Our target was a nucleoside diphosphate kinase from Verrucomicrobiota, an enzyme that transfers phosphate between nucleotides.

Target sequence: MQKTLIIFKPDCMEKNLMGTVLARFEKAGLTLAACRMLRIDDALVRSHYAHLVNEPYFDFLSNWMKSRPVVAAVLKGENAIAKARELLGPTKSAAAPAGTIRGDFGNKEIVTYNVCHASDGEESAAAEIARFFPQEEIFA

We began with this 115-residue nanobody: QVQLQESGGGLVQAGGSLRLSCAASGSPVRQYFQTWYRQAPGKQREWVATMPSPTKTLYASSVEGRFTLSRDNAKNTVYLQMNSLKPEDTAVYYCNLHDGETSYWGQGTQVTVSS

Backbone model:
């Protein structure tokens, strides 16, 4: 079964939406394979967002992601990577259609407050899962 | 496709003020990080100001207290109000929109501050 990494971001946690969002993934046939609540530290945020570390808004993004405990999860299922991203919607919540997670719950004024992260491909999913979970904490 | 057009540059005496505008089409500016950069002749492009949220604006130390970044969602336009201008503010100023994946740039507007 294909696996993908999900992060329920600080805005998701702040609004108490984690259960609502997880239920959408489960209704679409994705099954939880790992789950942990954590405070993202500086090393983890820099490795996860390595492609953005030189952007002038990176400190804003980094401080936001570290601002409270988040939940990271591994979901599994047929075409899990593409399916999770389809349910989530485009990165810009203001551009996300109604019925997608970001369209229904994302902040229309603050790009980084977009509810949930989902891996965007097989290579990134493998790297992200390994970054957040030891292999023994991921269940088939 | 997002297109950006900067305007409002020109020649101004030291101590003067200018307001730069960045009019956007194709997508609302509020969906992006809105950033101004500048590039003086022979120098690397330098960050000036960023609006990561409606209530948070970040400035380079060289312009803080003198420049104000704002936006008008109805006009789909980002502004840079530049006060107390100095000759070292002379540069081409570029508007940038970025969403974490894609970056859009304008063609720039020249600001020249004479002593």
């Amino acid at each position: 079964m294909q696996k993908t990494l999900i992060i329920f971001k600080p805005d998701c946690m702040e609004k108490n939406l984690m259960g609502t969002v997880l239920a959408r993934f489960e209704k679409a046939g994705l099954t939880l394979a790992a789950c942990r609540m954590l405070r993202i530290d500086d090393a983890l945020v820099r490795s996860h967002y390595a492609h953005l570390v030189n952007e002038p808004y990176f400190d804003f993004l980094s401080n936001w992601m570290k601002s409270r405990p988040v939940v990271a999860a591994v979901l599994k299922g047929e075409n899990a990577i593409a399916k999770a991203r389809e349910l989530l919607g485009p990165t810009k919540s203001a551009a996300a259609p109604a019925g997608t997670i970001r369209g229904d719950f994302g902040n229309k004024e603050i790009v980084t407050y977009n509810v949930c992260h989902a891996s965007d491909g097989e290579e990134s999913a493998a790297a992200e899962i390994a970054r957040f979970f030891p292999q023994e904490e991921i269940f088939a | 496709q997002v297109q950006l057009q900067e305007s409002g540059g020109g020649l101004v005496q030291a101590g003067g003020s200018l307001r730069l505008s960045c009019a956007a089409s194709g997508s609302p500016v509020r969906q992006y990080f809105q950033t101004w950069y500048r590039q003086a002749p022979g120098k690397q492009r330098e960050w000036v100001a960023t609006m990561p949220s409606p209530t948070k604006t970040l400035y380079a130390s060289s312009v803080e207290g003198r420049f104000t970044l704002s936006r008008d969602n109805a006009k789909n336009t980002v502004y840079l109000q530049m006060n107390s201008l100095k000759p070292e503010d002379t540069a081409v100023y570029y508007c940038n929109l970025h969403d974490g994946e894609t970056s859009y740039w304008g063609q720039g507007t020249q600001v020249t501050v004479s002593s």

Numbering runs sequentially along each chain, without an antibody scheme. The target's site combined helical residues, including Y57, F60 and A94, with loops around P56, K92 and N107 to T112. Every structure and outcome here was computed, and no affinity was measured. A script chose the mutations, always building on the best design so far.

## Step 1: F33I and S53R

The first pair, F33I in CDR1 and S53R in CDR2, was predicted to impair binding. F33 had rested against target Y57, V111 and T112, and S53 against target F60 and I110. The variant had no reliable pose. Losing the ring or crowding in an arginine could each have been responsible.

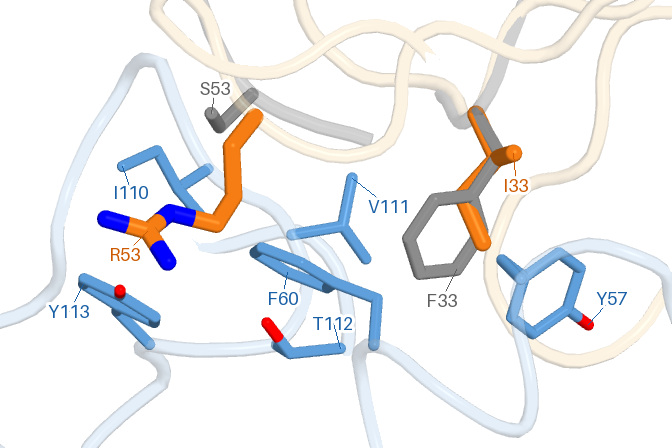
F33I and S53R overlaid on the earlier pose near target Y57, F60, I110 and V111, with old side chains gray, new ones orange and target residues blue. Each close-up shows one of several predicted models, with close polar atoms joined by dashes; the text follows the consensus of the predictions, so the two can differ.

## Step 2: H98D

With H98D in CDR3, predicted binding was improved, and the mutation was kept. Like histidine, aspartate touched and hydrogen-bonded to target Y57. A carboxylate may accept that bond better, but it also sat near the negative target E55, so the contacts did not fully explain the gain.

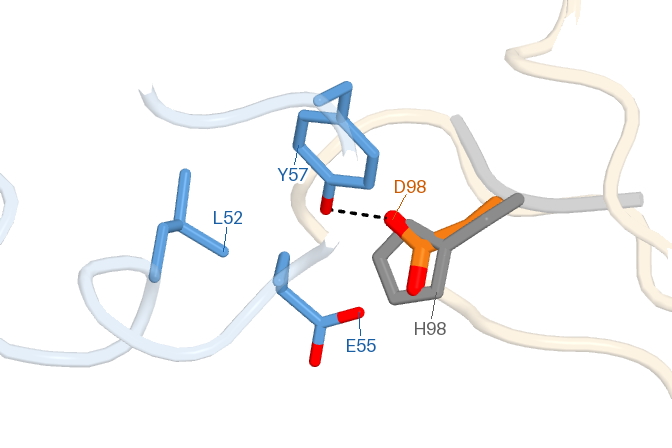
H98D beside target L52, E55 and Y57.

## Step 3: D98V

At the same position, D98V was predicted to impair binding severely, and no dependable pose emerged. Valine removed the like charge near target E55, but its side chain cannot hydrogen-bond to target Y57, which suggested that the bond mattered more.

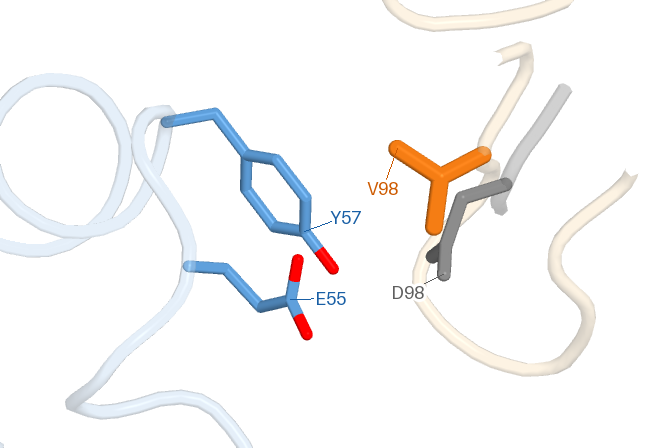
D98V beside target E55 and Y57.

## Step 4: E101G

Further along CDR3, E101G reduced predicted binding. The glutamate had lain against target T91 and hydrogen-bonded to it, whereas the variant could not be placed with confidence. Glycine offers no side chain and may also have loosened the loop.

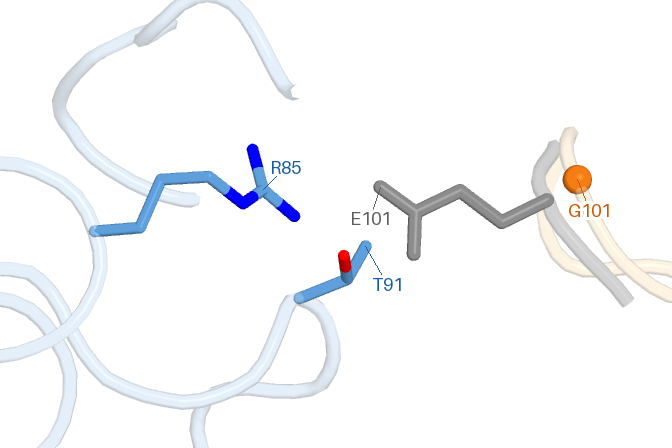
E101G near target R85 and T91.

## Step 5: Y32S and L58K

Together, Y32S in CDR1 and L58K in CDR2 were predicted to improve binding, and both were carried forward. Serine gave up most of tyrosine's contact with target K92. Where leucine had grazed target P56, lysine hydrogen-bonded to its backbone and formed a salt bridge with target D59. Binder S27 also gained a hydrogen bond to target K92, and binder Q31 to the backbone of target S93 and K108. Neither mutation could be credited alone.

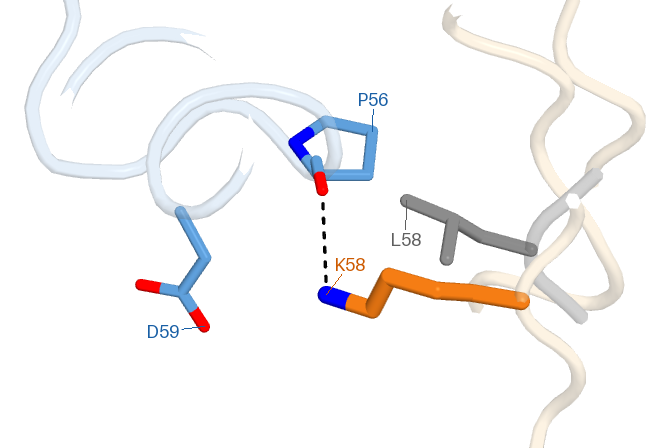
L58K beside target P56 and D59.

## Step 6: S53R and G100R

Predicted binding was greatly reduced by S53R in CDR2 with G100R in CDR3. S53 had nestled against target F60 and I110, while G100 had only brushed target H51, L52 and Y57. With no trustworthy pose, we could only suspect that one or both arginines were too bulky.

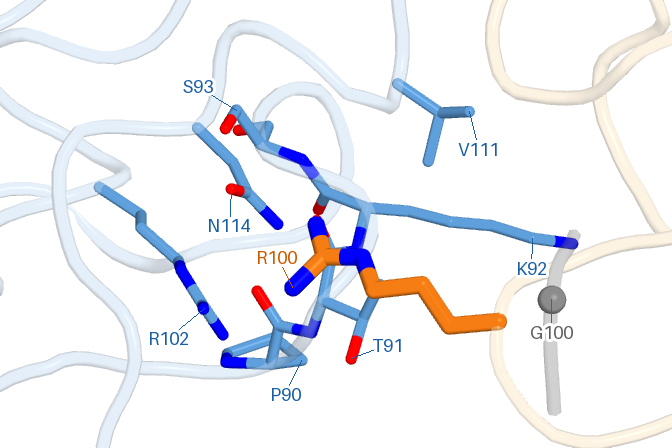
G100R overlaid on the earlier pose near target T91, K92, R102 and V111.

## Step 7: Q34I and P52L

Combining Q34I in CDR1 with P52L in CDR2 was predicted to improve binding greatly, and both stayed. Position 34 made no lasting target contact with either side chain. At binder position 52, proline had touched target F60, and leucine reached target Y57 too, plausibly filling out that aromatic surface.

Binder P28 gained a backbone hydrogen bond to target K92, while binder D99 lost its salt bridge to that lysine. Binder Q31 traded its bond to target K108's backbone for packing against target E109 and V111. The mutations' separate shares remained unknown.

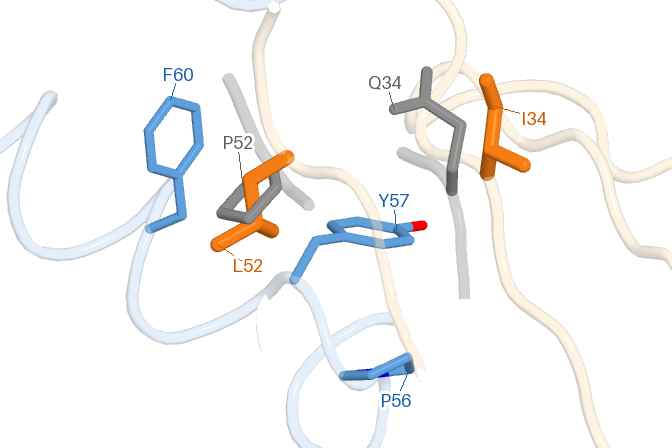
P52L and Q34I, shown with target P56, Y57 and F60.

## Step 8: Q31N

Shortening a CDR1 side chain with Q31N improved predicted binding, and it was retained. Asparagine preserved the hydrogen bonds to the backbone of target S93, A94 and N107, and the packing against target A94, K108 and V111. It let go of target K92, E109 and I110, while binder E101 settled against target T91. Perhaps the shorter amide fitted with less strain.

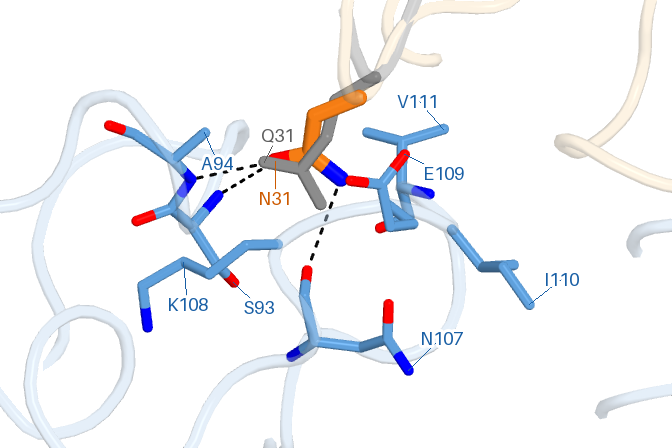
Q31N among target S93, A94, N107, K108 and V111.

## Step 9: F33D

F33D in CDR1 was predicted to impair binding sharply. The phenyl ring had contacted target Y57, F60, V111 and T112, and the aspartate variant found no convincing pose. A small, charged group probably suited this largely hydrophobic patch poorly.

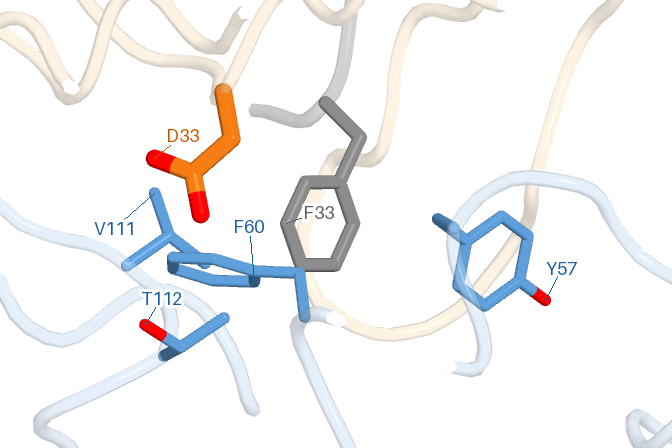
F33D beside target Y57, F60, V111 and T112.

## Step 10: S32R and T35R

With S32R and T35R, both in CDR1, predicted binding was much reduced and the pose became uncertain. S32 had been hydrogen-bonding to target K92, and T35 had skimmed target P56. Repulsion from that lysine or crowding near the proline were both plausible causes.

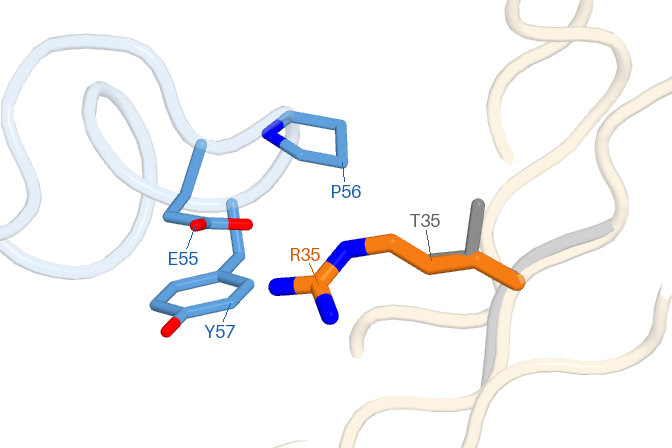
T35R overlaid on the earlier pose near target E55, P56 and Y57.

## Step 11: N31Y and F33H

Another CDR1 pair, N31Y and F33H, brought a large drop in predicted binding and left no reliable pose. Tyrosine replaced the compact amide that bonded to the target's backbone, and histidine put a smaller, polar ring into the hydrophobic patch. Either could have done the damage.

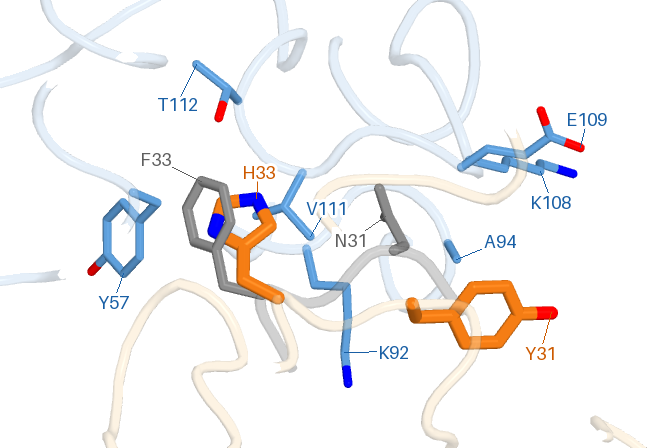
N31Y and F33H near target Y57, A94, K108 and V111.

## Step 12: T50Q and D98N

T50Q in CDR2 and D98N in CDR3 were predicted to impair binding heavily. Glutamine leaned on target P56, which threonine had hardly reached. Asparagine still touched target Y57 but lost the hydrogen bond, and binder D99 came away from target T91. This echoed D98V in pointing to the Y57 bond, though T50Q may have contributed.

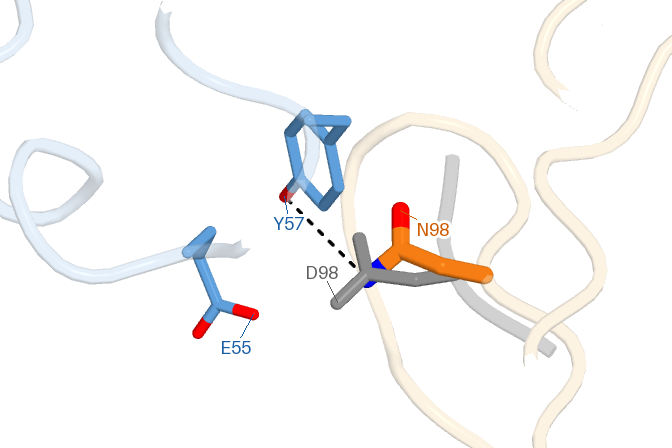
D98N beside target E55 and Y57.

## Step 13: T35I

After T35I in CDR1, predicted binding was essentially unchanged, and the mutation was not kept. Isoleucine packed against target P56 and Y57, where threonine had just grazed P56. The extra contact brought no clear benefit.

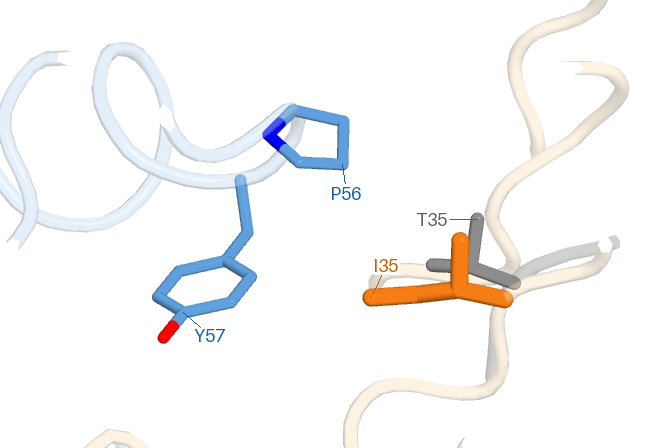
T35I beside target P56 and Y57.

## Step 14: F33W

Enlarging the CDR1 ring with F33W was predicted to impair binding. Tryptophan still met target Y57, F60, V111 and T112, although binder E101 lost its packing against target T91. The larger ring may have fitted less comfortably, but the contacts left the cause unclear.

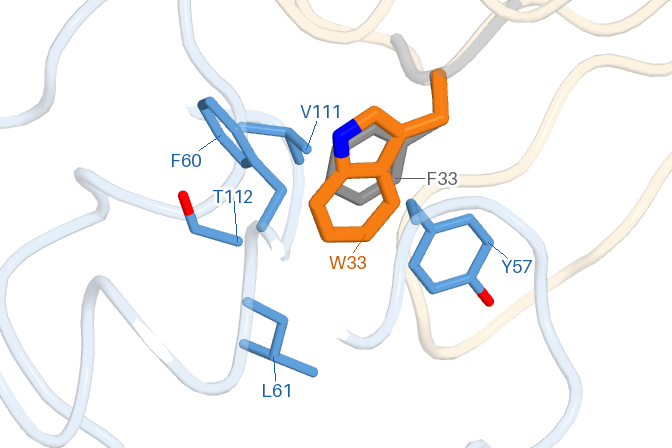
F33W among target Y57, F60, V111 and T112.

## Step 15: F33Y

F33Y left predicted binding about the same, so phenylalanine stayed. Tyrosine kept target Y57 and V111, lost F60, and exchanged packing on T112 for a hydrogen bond. Binder P54 gained contact with target I110, while binder E101 again lost packing on target T91. These changes may have cancelled out.

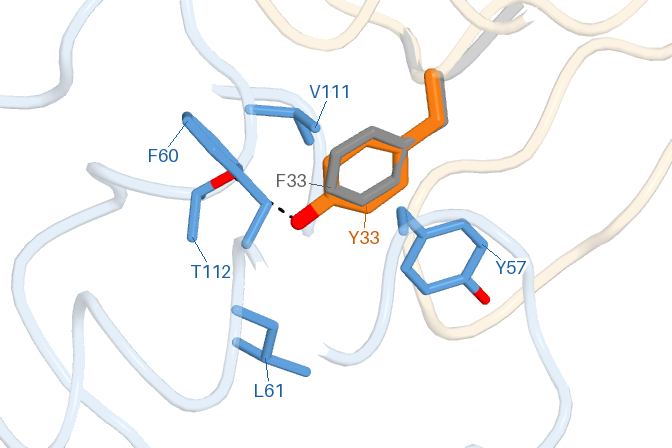
F33Y among target Y57, F60, V111 and T112.

## What this target wants

The best design came from step 8 and carried Q31N, Y32S, Q34I, P52L, L58K and H98D. Its modelled interface was confident, and predicted binding was greatly improved over the start.

Final sequence: QVQLQESGGGLVQAGGSLRLSCAASGSPVRNSFITWYRQAPGKQREWVATMLSPTKTKYASSVEGRFTLSRDNAKNTVYLQMNSLKPEDTAVYYCNLDDGETSYWGQGTQVTVSS

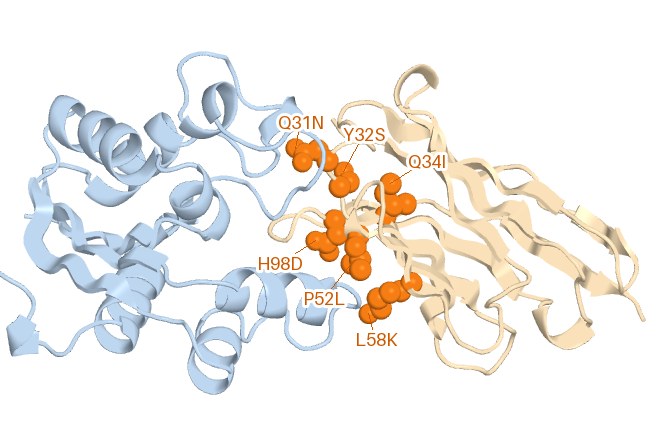
The final complex, with the target pale blue, the binder pale orange and side chains that differ from the start as orange spheres.

The predictions favored a hydrophobic core, with phenylalanine or tyrosine at binder position 33 and, from a paired change, leucine at 52, against the target patch of Y57, F60 and V111. Around it, they favored precise polar contacts: asparagine at 31 for the backbone of target S93, A94 and N107, aspartate at 98 for target Y57, and glutamate at 101 for target R85 and T91.

In the final model, binder S27, P28 and S32 also hydrogen-bonded to target K92, and binder K58 to target P56's backbone. Binder R30 and R71 formed salt bridges with target E109, though neither was varied.

The predictions argued against aspartate or tryptophan at binder position 33, losing the hydrogen bond at 98, and glycine at 101. Every variant that added arginine also fared worse, but always within a pair of mutations, so that warning remained tentative.